Q: The target is SlyD, an FKBP-type peptidyl-prolyl isomerase from Segatella: MNEKKNKFFAISYTLYDTTNGKQELVEKTTEDKNFNFITGMGIALEAFEKQVLDLNTGDKFEFTLSPTEAYGERDENYVLELEKEIFSRDGKFDDENVKVDAVLPLRSGDGKIFYGRVLNITDEKVKIDMNHPLAGKQLSFKGEVVETHEATVEEMAKWASMMSGEGGCSGCGGNCDGNCGDGGCNCGDGSCDCGK

The starting binder is a nanobody: QVQLQESGGGLVQAGGSLRLSCAASGTLSRLNIMGWYRQAPGKERELVAGIANNGIIDYADSVKGRFTISRDNAKNTVYLQMNSLKPEDTAVYYCAVDDYNYLSSGYTLQYWGQGTQVTVSS

Computed backbone of the complex, before any changes:
């Protein structure tokens, strides 16, 4: 029986897209916001976790992930062409906010919100990329482990609740049997206890 | 590490107006959406309105034309102006932030406020 150890990490980093041989800044942590995660919970990329797993507080790192190690290749099936009317208000296209590279919230037919990036705008259509924003990219990370420790059961439970896409059941006094089975919670009668 | 504080709820007669506000403490990622959800007793929580940090807005059909969402990026604060209120708008209103970090494995980290009660009497 293999023992799994979940470790908390607080990471300060700068992330570059290096796909085209140049360093293009993607994201950088600030002094007051680290990237925090617990290993083994699907929060961070597995390849990223592997790179930092043996590091200690204060250790620095620099490494590069291929697209396969990171967010995979782009899938053309996640590229949509939508009518311009969808992005129009009072018959007028929102050309101030709907621009190439803009990230747009899009509502599906079932009411869920998804995020897409504008690839191209023609006279009639807006081409939207629903792939992960970093799919197909080679990624270079440079940073520091600000803190690491063995995660407690309480810490893991808190993180699991924040990762749910179904929202919290806070304030509910009952159990949400069956509706909490996939790490989320639905409250059918306004009472719910999602195993907090 | 984002914490949300709502204010502005209360009791109002039908046809009246309320303005909700929600301040986020901490630093949001470059890709984020601030918004409002509501939950009436015995019903599922539903989106009311969302506004991305680049200004893109989405409203639920039930509130279009009556509610206006806005945000102040410098203060990390989102507002919901609710006009022409109906008894059907009675619910607990929750501020929420969807904060998208590129290092996550496709998850958005979702932060929720405590909720503020809005009650519309007929």
């Amino acid at each position: 029986m293999n023992e799994k150890k979940n470790k908390f990490f607080a990471i300060s980093y700068t992330l570059y897209d290096t796909t085209n041989g140049k360093q293009e800044l993607v994201e950088k942590t600030t002094e007051d916001k680290n990237f925090n995660f617990i290993t083994g919970m699907g929060i961070a990329l597995e390849a990223f976790e592997k790179q930092v797993l043996d590091l200690n507080t204060g250790d620095k790192f620099e490494f590069t992930l291929s697209p396969t190690e990171a967010y995979g290749e782009r899938d053309e099936n996640y590229v949509l062409e939508l009518e311009k009317e969808i992005f129009s208000r009072d018959g007028k296209f929102d050309d101030e906010n709907v621009k190439v590279d803009a990230v747009l919230p899009l509502r599906s037919g079932d009411g869920k919100i998804f995020y897409g990036r504008v690839l191209n705008i023609t006279d009639e259509k807006v081409k939207i990329d629903m792939n992960h924003p970093l799919a197909g990219k080679q990624l270079s990370f440079k940073g520091e482990v600000v803190e690491t420790h063995e995660a407690t059961v309480e810490e893991m439970a808190k993180w699991a609740s924040m990762m749910s896409g179904e929202g919290g059941c806070s304030g509910c006094g009952g159990n949400c049997d069956g509706n909490c089975g996939d790490g989320g919670c639905n409250c059918g009668d306004g009472s719910c206890d999602c195993g907090k | 590490q984002v914490q949300l504080q709502e204010s502005g709820g209360g009791l109002v007669q039908a046809g009246g107006s309320l303005r909700l506000s929600c301040a986020a403490s901490g630093t949001l990622s470059r890709l984020n959406i601030m918004g409002w959800y509501r939950q009436a007793p015995g019903k599922e929580r539903e989106l009311v309105a969302g506004i991305a940090n680049n200004g893109i807005i989405d409203y639920a059909d039930s509130v279009k034309g009556r509610f206006t969402i806005s945000r102040d990026n410098a203060k990390n604060t989102v507002y919901l102006q609710m006009n022409s209120l109906k008894p059907e708008d009675t619910a607990v209103y929750y501020c929420a932030v969807d904060d998208y970090n590129y290092l996550s494995s496709g998850y958005t980290l979702q932060y929720w406020g405590q909720g503020t009660q809005v009650t519309v009497s007929s």

Where do they meet?

A: With both chains numbered sequentially, not by an antibody scheme, the binder's CDR3 reaches into an aromatic pocket around target Tyr13, Phe35 and Phe141. CDR1 and CDR2 lie against the target's Val103 to Arg107 stretch, and CDR1 also meets target Lys33. All structures and binding effects here are computed, not measured.

Q: Taking that as the baseline, what does Gln110 to Tyr in CDR3 do?

A: It is predicted to weaken binding. The glutamine only grazes target Met162 and Gly165, and the mutant cannot be placed reliably, so the contacts offer no explanation.

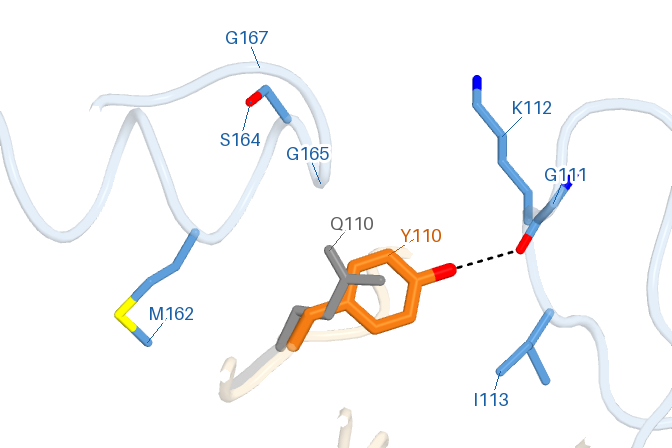
Gln110 to Tyr, with the old side chain gray, the new one orange, and target residues including Met162 and Gly165 blue. Dashes in these pictures mark polar contacts in a single prediction; only those that persist from model to model count as bonds in the text.

Q: What about Asp58 to Thr in CDR2 with Leu103 to Asp in CDR3?

A: Predicted binding is reduced. Asp58 forms a salt bridge with target Arg107, and Leu103 sits in the aromatic pocket. The mutant's geometry is uncertain, but either losing the charge pair or burying a carboxylate could be costly.

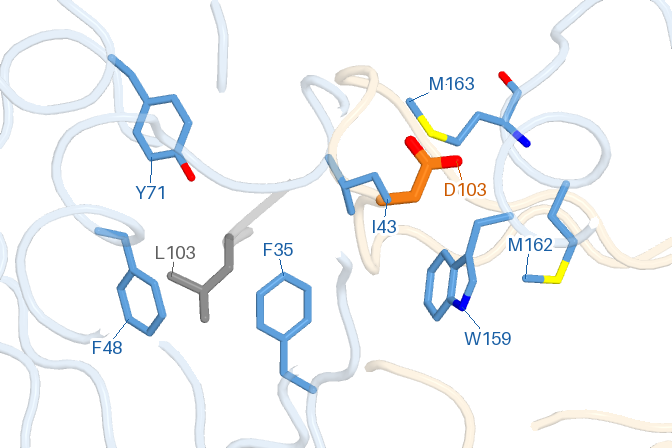
Leu103 to Asp, overlaid on the baseline pose, near target Phe35, Phe48 and Tyr71.

Q: And Ser105 to Pro with Tyr107 to Asn, both in CDR3?

A: The calculation favors this pair, which becomes the baseline. Proline gives up serine's hydrogen bonds to the backbone of target Ile43, Ala44 and Leu45. Asn107 rests against target His132 and Pro133, whereas tyrosine only brushed Gly42 and Met163. The binder shifts: its Leu31 and Asp98 engage target Tyr115, while its Tyr100 loses a hydrogen bond to His132. Proline may stiffen the loop usefully, but neither mutation can be credited alone.

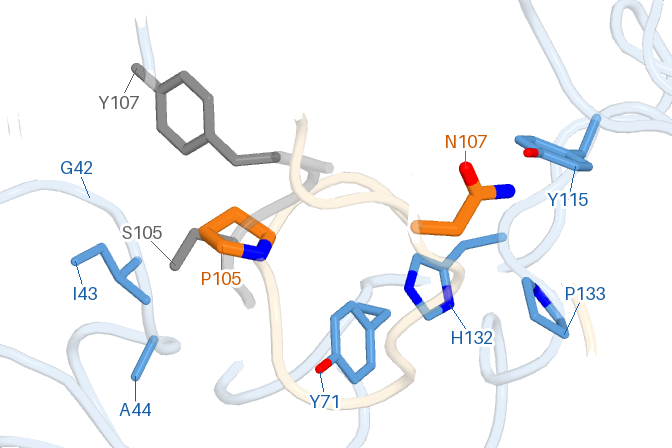
Ser105 to Pro and Tyr107 to Asn, near target Ile43, Ala44, His132 and Pro133.

Q: How does Ser29 to Thr in CDR1 fare?

A: The predicted effect is negative. Serine makes only glancing contact with target Lys33, and without a dependable mutant structure, the cost of an added methyl is unexplained.

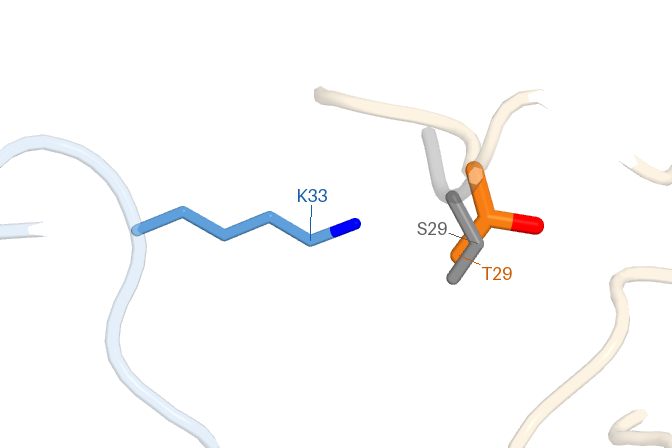
Ser29 to Thr beside target Lys33.

Q: What happens with Asn32 to Gln in CDR1 plus Tyr102 to Ala in CDR3?

A: By the model, this mutant is far less likely to bind. Asn32 hardly reaches target Tyr115, but Tyr102 covers target Val26, Glu27, Pro133 and Leu134. Uncovering that patch is a plausible cause, though the mutations come together and the new arrangement is unclear.

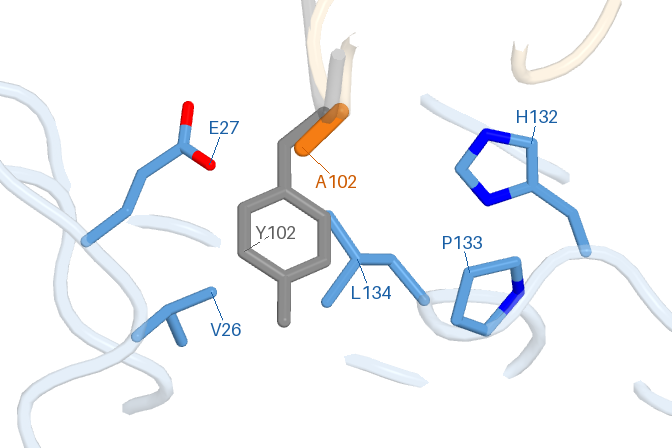
Tyr102 to Ala, with target Val26, Glu27, Pro133 and Leu134.

Q: And Thr27 to Ala in CDR1?

A: It is disfavored by the calculation. Threonine lies against target Lys33 and shares a backbone hydrogen bond with it. Alanine presumably offers less contact surface, although its placement is unresolved.

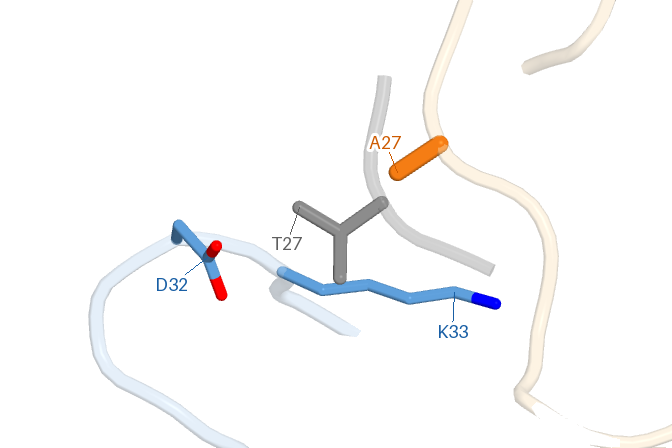
Thr27 to Ala beside target Asp32 and Lys33.

Q: What does Asn54 to Leu do in CDR2?

A: It reduces predicted binding. Asparagine just skims target Asn97 and Val103. No trustworthy complex emerges for leucine, so the reason stays open.

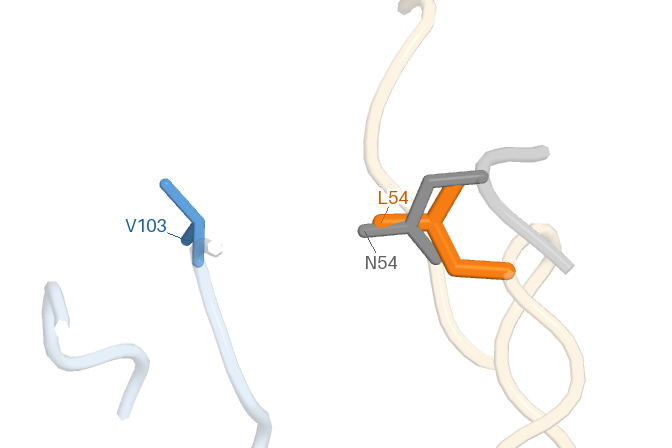
Asn54 to Leu near target Val103.

Q: How about Asp98 to Lys with Tyr102 to Leu, in CDR3?

A: They are predicted to strengthen binding, and both carry forward. Asp98 had a backbone hydrogen bond with target Tyr115; lysine bonds to the backbone of target Ile113. Leu102 still covers target Glu27, Pro133 and Leu134, leaves Val26, and moves its backbone hydrogen bond from Tyr71 to His132. Binder Thr27 loses its bond to Lys33. The patch apparently accepts a hydrophobic side chain without a ring.

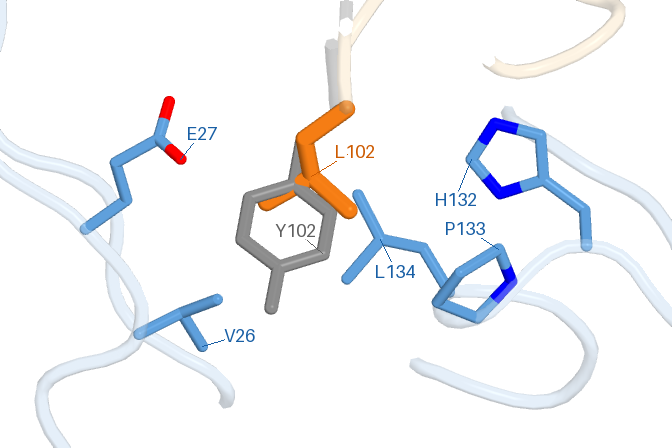
Tyr102 to Leu, with target Glu27, His132, Pro133 and Leu134.

Q: And Tyr100 to Val with Leu109 to Trp, in the same loop?

A: Predicted binding is sharply reduced. In the baseline, Tyr100 leans on target Tyr115, and Leu109 on target Ile43 and Met163. Valine may be too short or tryptophan too bulky, but there is no reliable structure to decide.

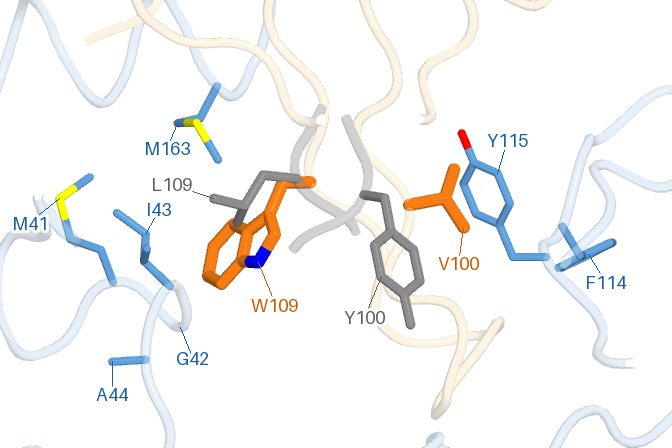
Leu109 to Trp and Tyr100 to Val, overlaid on the baseline pose, near target Ile43, Tyr115 and Met163.

Q: What if Leu102 to Tyr and Asn107 to Tyr restore two starting residues?

A: The calculation strongly disfavors that. Leu102 and Asn107 both press against target Pro133, and the mutant's fit is undetermined. Since Tyr102 was accommodated alongside Asn107 earlier, the trouble may be Tyr107, or two large rings in a loop that has since changed.

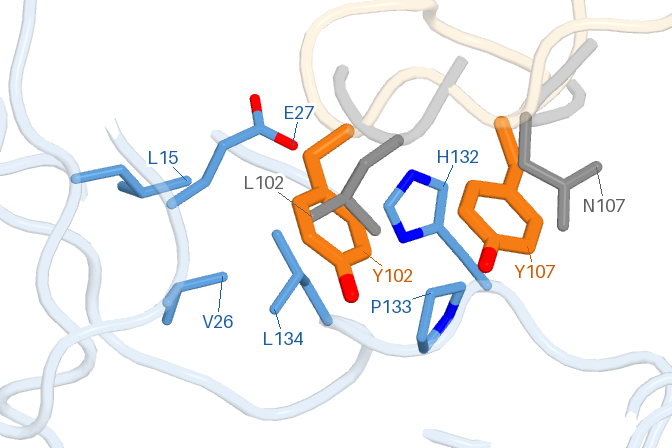
Leu102 to Tyr and Asn107 to Tyr, near target Glu27, His132 and Pro133.

Q: What about Ile33 to Val in CDR1?

A: Predicted binding is improved, and valine joins the baseline. Isoleucine touched target Pro105, Ile113 and Tyr115. Valine keeps the Pro105 contact, while binder framework Tyr37 gains a hydrogen bond to the backbone of target Gly111. The smaller side chain may let this face settle closer.

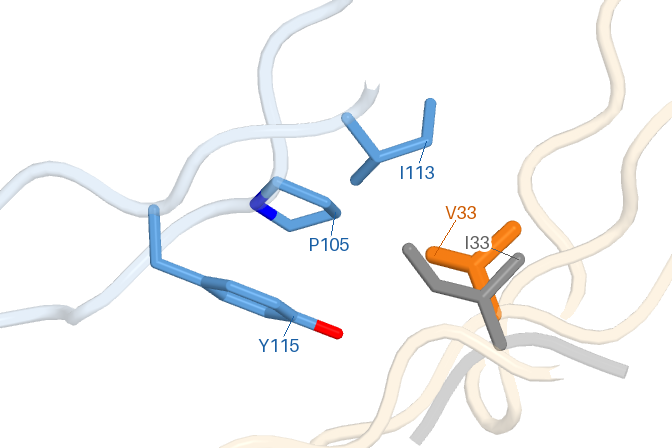
Ile33 to Val, with target Pro105, Ile113 and Tyr115.

Q: And Pro105 to Gln with Tyr111 to Ile, in CDR3?

A: The predicted effect is strongly negative. Glutamine trades proline's contact with target Ala44 for a backbone hydrogen bond to Ile43. Tyr111 rested on target Met163, whereas isoleucine scarcely reaches Met162, and binder Leu109 comes away from Ile43. The lost nonpolar packing seems to outweigh the regained bond.

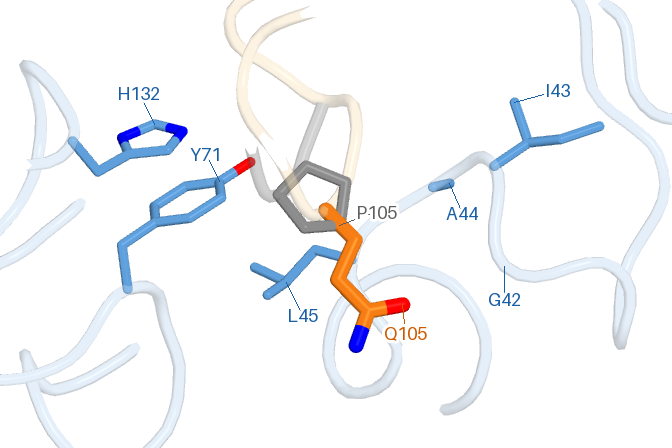
Pro105 to Gln, near target Ile43, Ala44 and Leu45.

Q: How does Lys98 to His in CDR3 compare?

A: The model makes it more likely to bind, so it is kept. Histidine retains the packing against target Ile113 and the backbone bond with Tyr115 that lysine has in this baseline. Lysine's hydrogen bond to Ile113 disappears, as does binder Asn107's contact with target His132, so the contacts do not explain the gain.

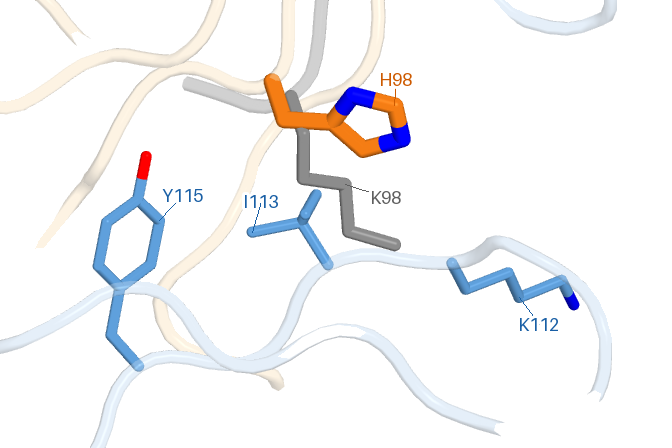
Lys98 to His, with target Lys112, Ile113 and Tyr115.

Q: What does Asn32 to Met do in CDR1?

A: It is predicted to weaken binding. Both side chains merely brush target Tyr115. Binder Leu31 gains a backbone bond to that tyrosine and binder Tyr100 reaches target Val103, which leaves the decline unexplained.

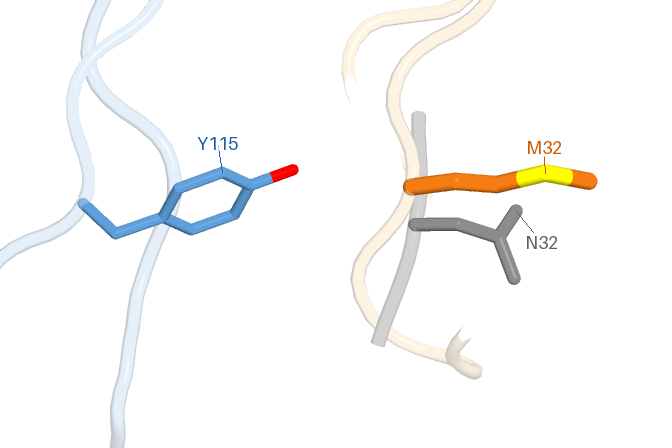
Asn32 to Met beside target Tyr115.

Q: And Asp58 to Gly in CDR2 with Thr108 to Asp in CDR3?

A: Predicted binding is greatly reduced. Glycine forfeits the salt bridge to target Arg107, and Asp108 finds no lasting partner where threonine grazed target Ile113 and Tyr115. The binder shifts, bringing its Leu47 onto target Gly111 and Lys112, but its Val33 loses Pro105 and Tyr115, and its Tyr37 loses the Gly111 bond. The salt bridge may anchor this face, though Asp58 is never changed alone.

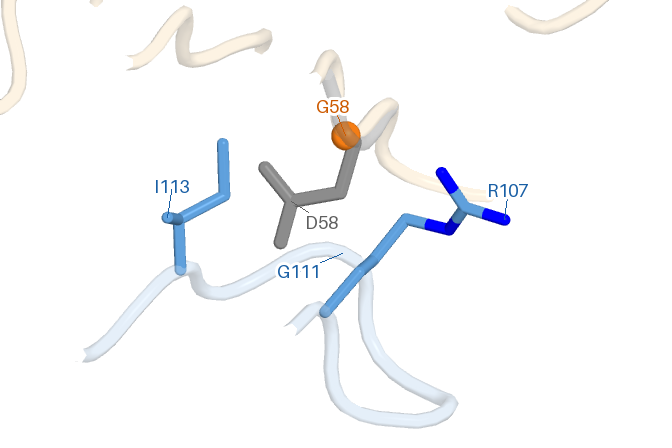
Asp58 to Gly, with the baseline binder overlaid on the new pose, near target Arg107, Gly111 and Ile113.

Q: Which design is best overall?

A: The one carrying Val33, His98, Leu102, Pro105 and Asn107, whose predicted binding is much improved over the start: QVQLQESGGGLVQAGGSLRLSCAASGTLSRLNVMGWYRQAPGKERELVAGIANNGIIDYADSVKGRFTISRDNAKNTVYLQMNSLKPEDTAVYYCAVHDYNLLSPGNTLQYWGQGTQVTVSS

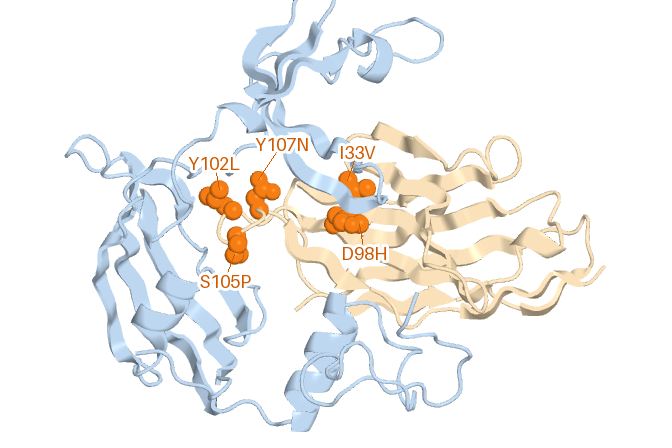
The whole final complex, with the target pale blue, the binder pale orange, and side chains that differ from the start as orange spheres.

Q: What does this target want from a binder?

A: The predictions favor a largely hydrophobic CDR3. In the confidently modelled final complex, Leu103 occupies the pocket of target Tyr13, Phe35 and Phe141, and Leu102 covers target Pro133 and Leu134. Binder Tyr100 meets target Tyr115, while binder Leu109 and Tyr111 share target Met163. Pro105 and Asn107 in that loop are favored as a pair, and histidine is preferred to lysine at 98, against target Ile113.

Elsewhere on the binder, they favor a compact valine at 33 against target Pro105, threonine at 27 against target Lys33, and probably an acidic residue at 58 facing target Arg107.

From paired mutations, where blame is shared, they argue against charge at 103, alanine at 102, tyrosines restored at both 102 and 107, extra bulk at 109, and smaller replacements for the tyrosines at 100 and 111. The larger side chains tried at the lightly engaged positions 29, 32, 54 and 110 are also disfavored. Overall, preserving snug packing appears to matter more to predicted binding than adding hydrogen bonds.